How does a small helical protein hold on to a surface where tyrosine rings and aliphatic side chains lie among charges of both signs? That is the problem posed by this site, formed by strands and loops of a peptidase A2 domain-containing protein from Thermoprotei. A binder has to cover nonpolar surface while accommodating the polar groups around it.

The target sequence, possibly a single domain of the protein, is: MFSYVNVRGRYYPMIPVAIRGRYVTKLYALVDSGATVSLFHISVADDAGIDLRDAEREYLAGVGGYVLAYIKKEVEVEIEGLGKLKVPVAFTEYITSDLAILGRQGFFEQFEIVFREWRRELELRPRTNI

The starting design, a 72-residue minibinder, is: MTKVERMRAYIAQIRKLKQEAPGDTVALEAVKKQMMDLGFEYHDEIDANGGDEAKLRLFRALVTEFMNIFNQ

The two are predicted to dock like this:
Amino acid sequence: MFSYVNVRGRYYPMIPVAIRGRYVTKLYALVDSGATVSLFHISVADDAGIDLRDAEREYLAGVGGYVLAYIKKEVEVEIEGLGKLKVPVAFTEYITSDLAILGRQGFFEQFEIVFREWRRELELRPRTNI
Amino acid sequence: MTKVERMRAYIAQIRKLKQEAPGDTVALEAVKKQMMDLGFEYHDEIDANGGDEAKLRLFRALVTEFMNIFNQ
């Protein structure tokens, strides 16, 4: 169970995550069903010691046009109460440095996600066979 | 030709293909690959020469124009 985060008077379904490479860095990430892929600022890769030299390069559509991004197919993401996951992540210089998004590919597939907007909370339920 | 001039030529090429042969997915994808690879080279050049902000803005504009046409 996660409470929404107040950002300048508006509440967003953001959760605390740890990105684990050579080092661990912690941030809040928006849980966004409108995003195809998870997207973080490139400083997150730097802070976690994730090597982007072998990363595939790709252009991703954004509001202001296309941006160059570096794709790592298996980034270790840890979420309190849910353990460690492997998630594909796009890293880019061309977003605000505090923007972090958990998207559909490799993340949403692992959970049933409940958004309770009037309670300003979300729940990530590990996928079940039911 | 400069990398910028070559990128503009690919924009003209993709525009012509979309007008004349929009169903030729092989040709469309080939031009896209060439443009995207050239864009990576130009971005690397900009970074190697100090990351000029005006050149970065032009780079993004050219890629965006190409992709907008390609995705029409």
């Amino acid at each position: 169970m996660f409470s929404y985060v107040n950002v300048r008077g508006r509440y967003y379904p953001m959760i605390p995550v740890a990105i684990r490479g050579r080092y661990v860095t912690k941030l809040y990430a928006l849980v966004d069903s409108g995003a195809t892929v998870s997207l973080f600022h490139i400083s997150v890769a730097d802070d976690a010691g994730i090597d982007l030299r072998d990363a595939e390069r790709e252009y991703l559509a954004g509001v202001g046009g296309y941006v160059l991004a570096y794709i790592k197919k298996e980034v270790e993401v840890e979420i309190e109460g849910l353990g460690k996951l492997k998630v594909p992540v796009a890293f880019t210089e061309y977003i605000t440095s505090d923007l972090a998004i958990l998207g559909r590919q490799g993340f949403f597939e692992q959970f049933e996600i409940v958004f309770r907007e009037w309670r300003r909370e979300l729940e990530l339920r590990p996928r079940t066979n039911i | 030709m400069t990398k910028v001039e070559r990128m503009r030529a690919y924009i003209a090429q993709i525009r012509k293909l979309k007008q004349e042969a929009p169903g030729d997915t092989v040709a469309l994808e080939a031009v896209k690959k060439q443009m995207m690879d050239l864009g990576f080279e130009y971005h690397d050049e900009i970074d190697a020469n100090g990351g000029d902000e005006a050149k970065l803005r032009l780079f993004r504009a050219l890629v965006t124009e190409f992709m907008n046409i390609f995705n029409q």

All structures here are models, and every effect on binding is a computed estimate untested by experiment. Each step makes substitutions in the parent, the best design so far, and is compared with it.

What does F40I do in binder helix 2, where phenylalanine lies against target R57, Y59 and L68 and makes a backbone hydrogen bond to Y59?

Result: The substitution is computed to be neutral, and the parent stays. Isoleucine keeps target R57 and L68 but loses Y59. New links elsewhere, including a salt bridge from binder K32 to target E58, may compensate.

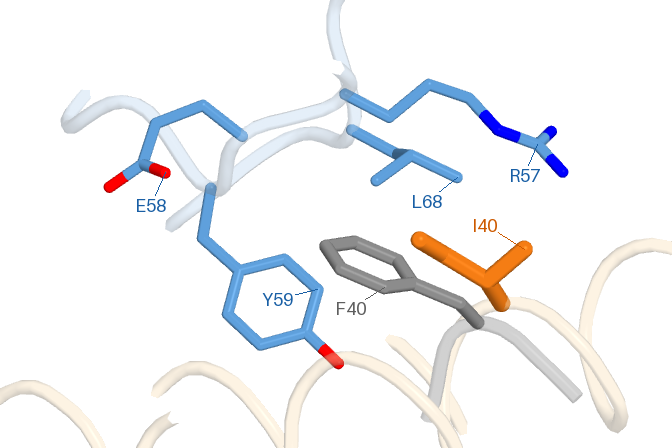
F40I beside target R57, E58, Y59 and L68, with the old side chain gray, the new one orange and target residues blue. Here and below, any dashes link polar atoms that lie close in one sampled model; the text counts only contacts that most of the models share.

What happens with D44Y and T64V together? In helix 2, D44 forms a salt bridge with target R57. In helix 3, T64 touches target G65 and Y66 and hydrogen-bonds to the Y66 backbone.

Result: The pair is predicted to destabilize the complex and is dropped. The variant cannot be placed reliably on the target. Losing either the carboxylate or the threonine hydroxyl could be responsible.

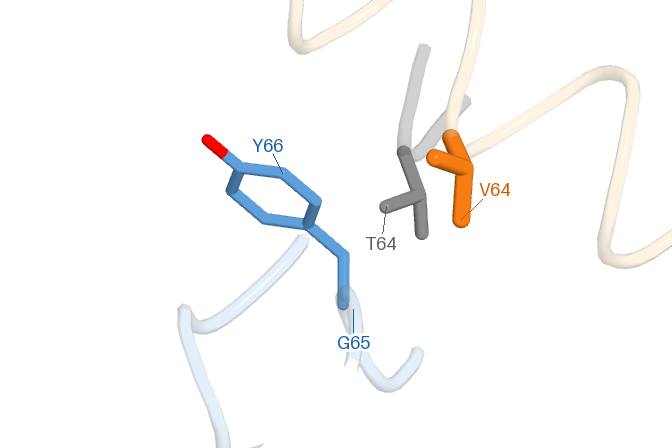
T64V with target G65 and Y66.

How do T64R and M67G fare, replacing that same threonine and a helix 3 methionine that rests on target Y66?

Result: They are computed to be unfavorable, so the parent stands. The binding geometry is uncertain. Arginine may fit poorly in threonine's place, or glycine may uncover the tyrosine and loosen the helix.

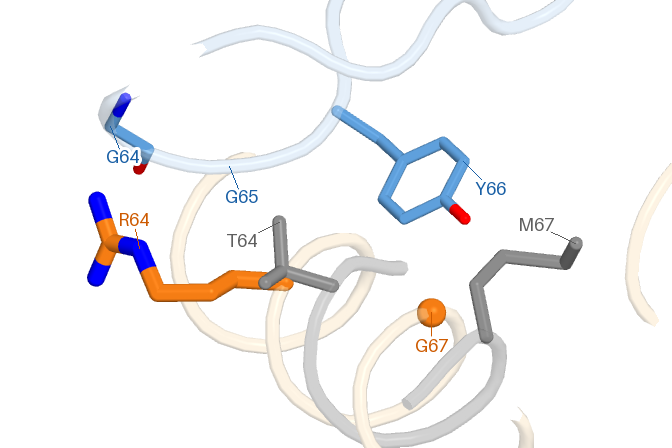
T64R and M67G, laid onto the parent's pose, with target G64, G65 and Y66.

What follows from R60F in helix 3, where arginine only grazes target Y66 and V67?

Result: The modelled interface improves, and R60F is carried forward. Phenylalanine settles against target V67, L68 and Y94, a largely nonpolar patch that probably suits a ring better than a charged group.

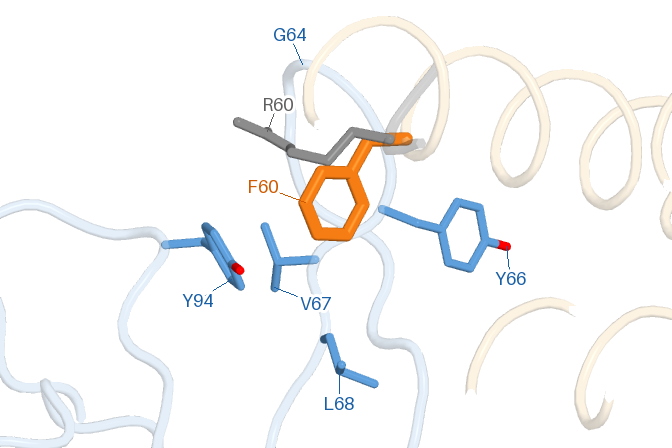
R60F with target G64, Y66, V67, L68 and Y94.

What if F40I is combined with D47K? F40 contacts target R57, Y59 and L68, while D47, further along helix 2, sits near the likewise negative target E93.

Result: The pair is predicted to stabilize the complex greatly, and both substitutions join the parent. I40 preserves the phenylalanine's contacts, and K47 forms a salt bridge with target E93. Since F40I alone is neutral in the starting design, the gain probably comes from position 47, where a repulsion disappears.

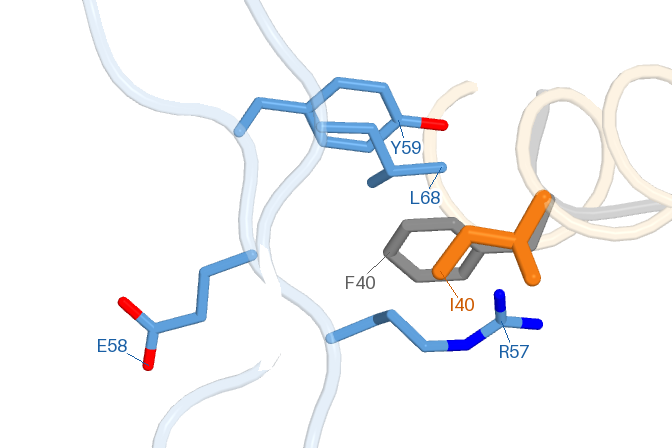
F40I with target R57, E58, Y59 and L68.

What is the effect of F60V, with the ring now touching target Y66, V67, L68 and Y94?

Result: The modelled interface deteriorates sharply, and F60 stays. Valine merely skims target G64, G65 and Y66. It seems too short to reach the patch, and its branching near the backbone may suit the helix poorly.

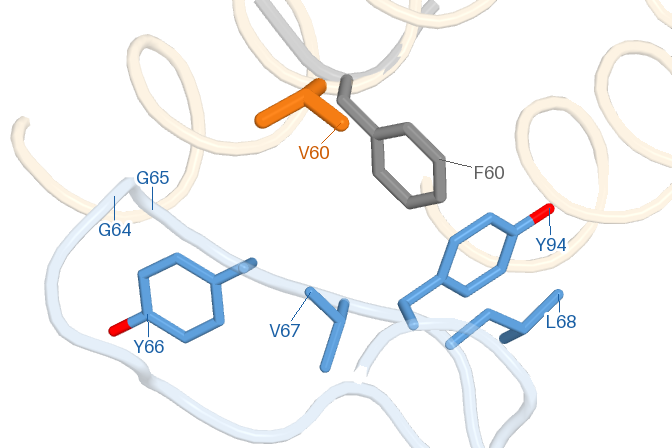
F60V with target G64, G65, Y66, V67, L68 and Y94.

How does helix 3 respond to F59Y and M67S? Binder F59 leans on target Y59, and M67 on target Y66.

Result: This combination is computed to be strongly unfavorable and is set aside. No dependable bound arrangement emerges. The added hydroxyl may be hard to bury, or serine may leave target Y66 exposed, but the two effects cannot be separated.

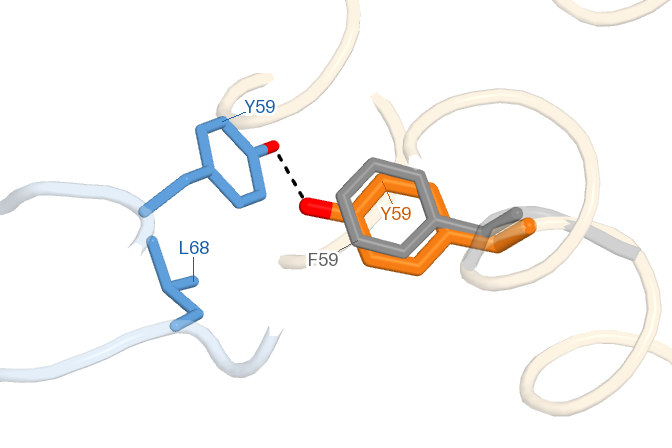
Binder F59Y with target Y59 and L68.

What about M7L with F59L? M7, in helix 1, has no consistent target contact, while F59 meets target Y59.

Result: Together they are computed to be favorable, and both are kept. L7 stays off the interface, and L59 only brushes target Y59. That tyrosine now meets binder F60, which leaves target Y66, and takes a backbone hydrogen bond from binder G39 instead of M36 and I40. The helices may seat better, though neither substitution can be credited alone.

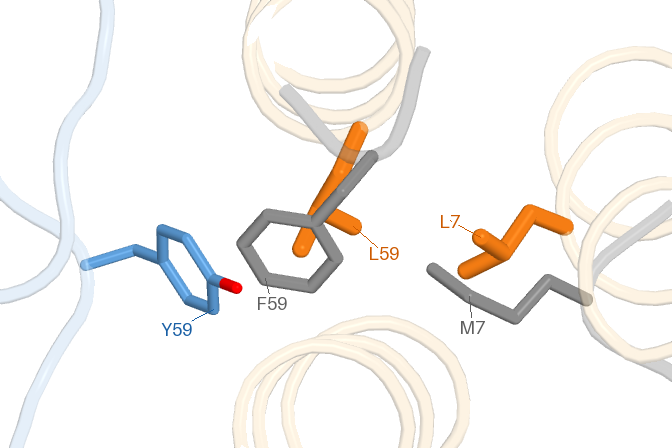
F59L and M7L with target Y59.

What comes of D44T and L56N? D44 pairs with target R57, and L56, in helix 3, lightly touches target Y94.

Result: A large destabilization of the complex is predicted, and neither is retained. T44 offers target R57 a hydrogen bond in place of the salt bridge, N56 remains marginal to target Y94, and binder I40 loses target L68. Both the lost charge and the lost leucine may contribute.

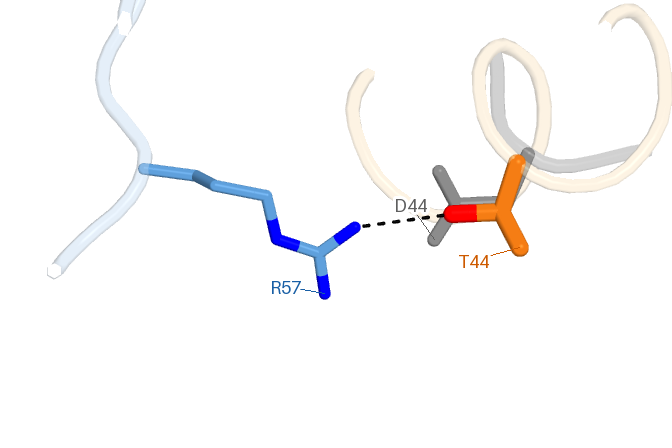
D44T with target R57.

How do Q19E and L56I compare with the parent? Q19, in helix 1, makes no lasting target contact, and L56 sits at the edge of target Y94.

Result: Predicted stability is about the same, so the parent remains. E19 finds no partner, I56 fits more closely against target Y94, and binder F60 gains target L68. These added contacts bring no evident benefit.

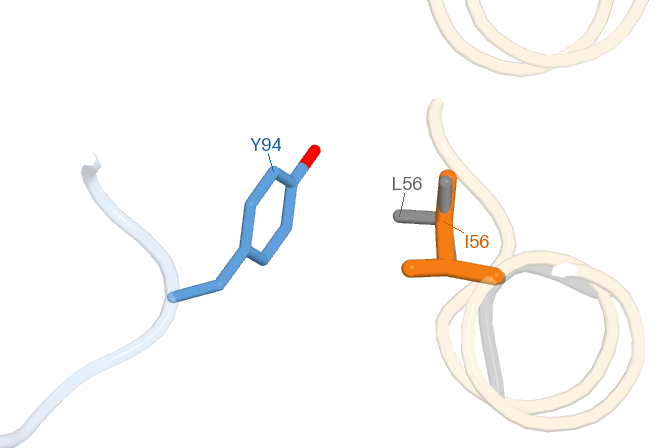
L56I with target Y94.

What does I40L change, where isoleucine sits against target R57, Y59 and L68?

Result: The modelled interface holds level, and I40 stays. Leucine reaches the same residues, while binder L56 gains contact with target Y94. Position 40 appears to accept several bulky nonpolar shapes.

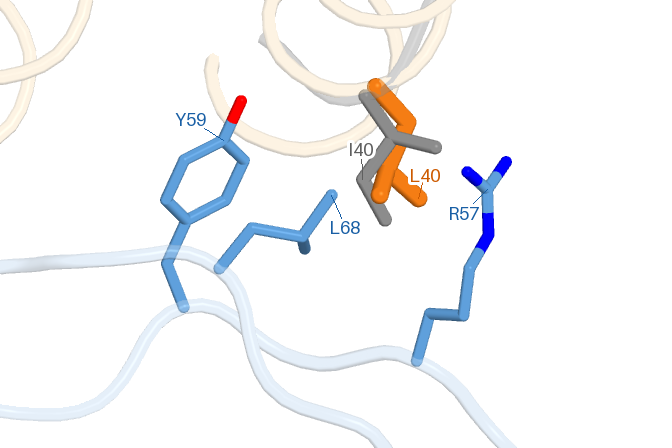
I40L with target R57, Y59 and L68.

What happens with A21N, in a binder loop that has no regular contact with the target?

Result: It is computed to make little difference and is not adopted. Asparagine also stays clear of the target, which likely explains the tolerance.

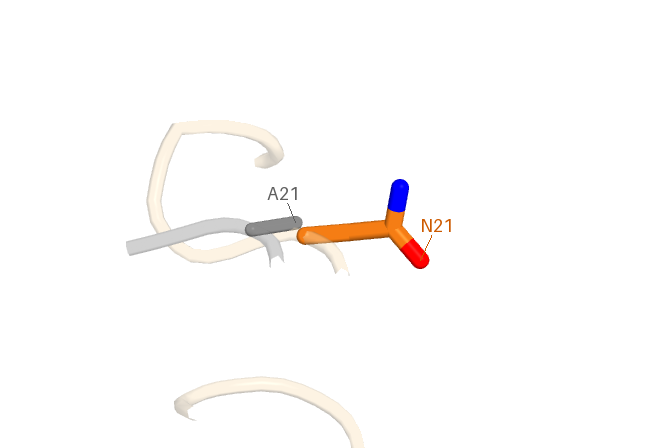
A21N, with no target residue near enough to be drawn.

How does F60Q fare, given that the parent's ring lies against target Y59, V67 and Y94?

Result: The complex is predicted to be about as stable as before, and F60 is retained. Glutamine only skirts target G64 through V67, and binder V63 and T64 lose their packing against target Y66. The contacts do not explain this tolerance, but a ring is apparently not essential.

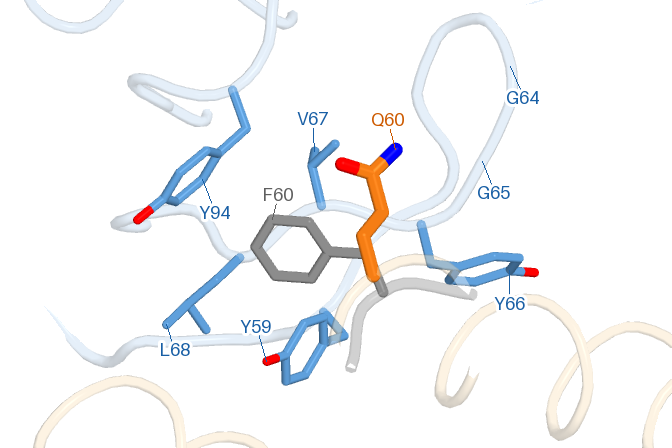
F60Q with target Y59, G64 through L68, and Y94.

What does D44Q do, putting a neutral amide in place of the carboxylate paired with target R57?

Result: The modelled interface deteriorates, so D44 remains. Glutamine hydrogen-bonds to target R57, and binder I40 loses target L68, as in the step containing D44T. Made alone, this substitution suggests that the negative charge matters.

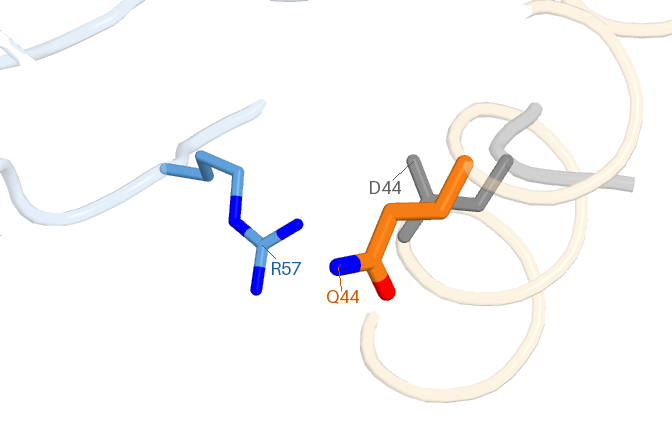
D44Q with target R57.

What is the effect of G39V in helix 2, where glycine makes a backbone hydrogen bond to target Y59?

Result: Valine is computed to be highly unfavorable and is discarded. It touches target Y59, but the backbone hydrogen bonding shifts to binder M35 and M36. Binder I40 and F60 lose that tyrosine, and I40 also loses target L68. The added side chain probably takes up space the tyrosine needs.

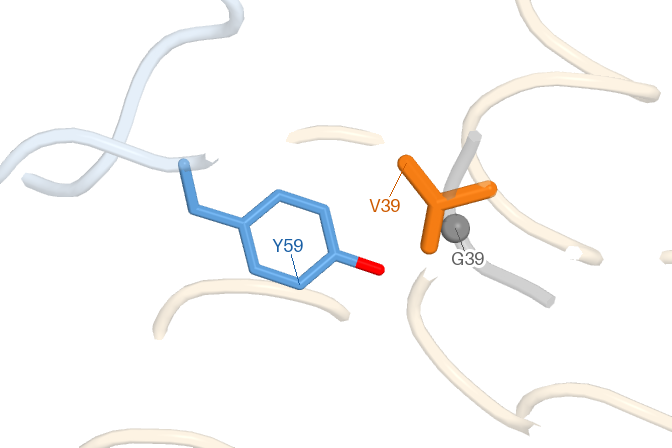
G39V with target Y59.

How does F60V behave in the current parent, where the ring meets target Y59, V67 and Y94?

Result: It is again predicted to destabilize the complex, and the parent is unchanged. Valine contacts only target G65. Because glutamine is tolerated here, valine's short, branched shape may matter more than the missing ring.

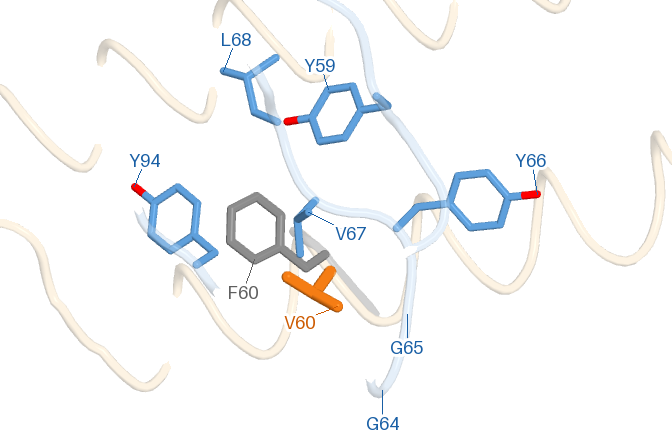
F60V with target Y59, G64 through L68, and Y94.

What follows from K47L, which replaces the lysine paired with target E93?

Result: No appreciable change is predicted, and K47 stays. Leucine gives up the salt bridge and scarcely reaches target Y94. The earlier gain may therefore owe more to removing aspartate's repulsion than to forming an ion pair.

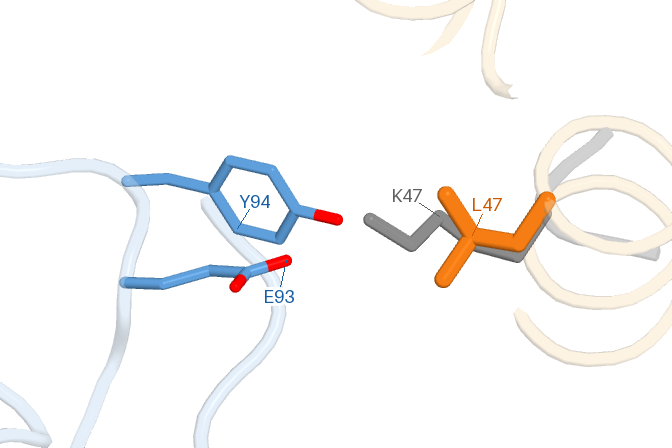
K47L with target E93 and Y94.

What do K47F and M67I do together, with K47 bridging to target E93 and M67 covering target Y66?

Result: The modelled interface deteriorates, and neither is carried forward. F47 has no steady partner, and although I67 still touches target Y66, binder V63 no longer does. Since leucine is tolerated at 47, disturbed packing around that tyrosine is a plausible cause, but neither substitution is tested alone.

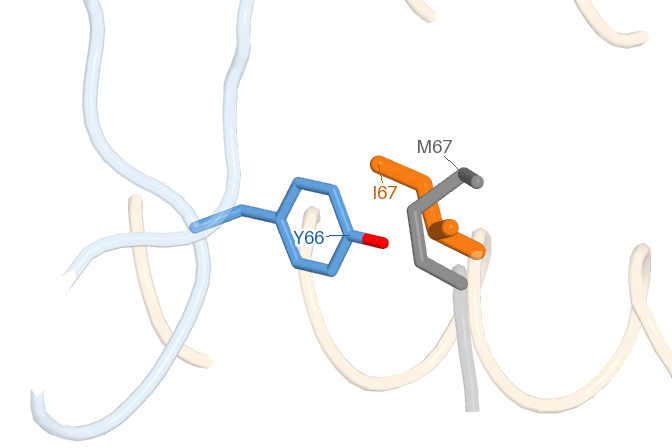
M67I with target Y66.

Which design is best overall? It carries M7L, F40I, D47K, F59L and R60F, and is predicted to form a far more stable complex than the starting design, with a confidently modelled interface.

Its sequence is: MTKVERLRAYIAQIRKLKQEAPGDTVALEAVKKQMMDLGIEYHDEIKANGGDEAKLRLLFALVTEFMNIFNQ

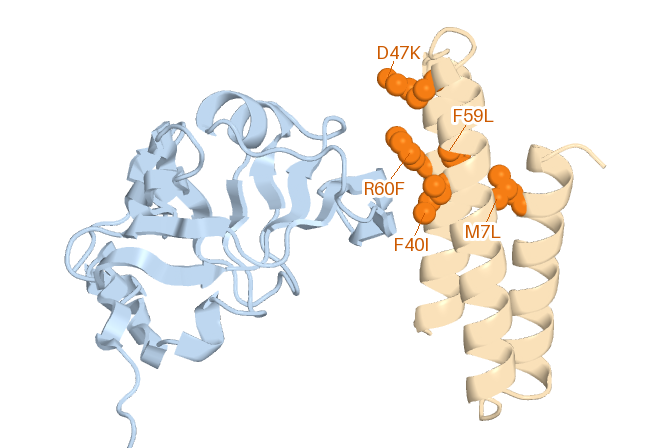
The final complex, with the target pale blue, the binder pale orange and side chains that differ from the start as orange spheres.

What does this target want from a binder? On helix 2, the predictions favor glycine at 39 beside target Y59, a bulky nonpolar residue at 40, and aspartate at 44 opposite target R57. At 47, near target E93, lysine or leucine serves, and a negative charge appears best avoided. Binder M36 and H43, never varied, add contacts with target Y59 and with target L68 and Y94, respectively.

On helix 3, the predictions favor phenylalanine over arginine or valine at 60, although glutamine does about as well. Leucine at 59 is favored in combination with leucine at 7. Binder V63, T64, M67 and N71 surround target Y66 with nonpolar contacts and hydrogen bonds. Every step altering T64 or M67 is computed to be unfavorable, though each involves a second substitution. The clearest changes to avoid, each predicted to be harmful alone, are valine at 39, valine at 60 and a neutral amide at 44.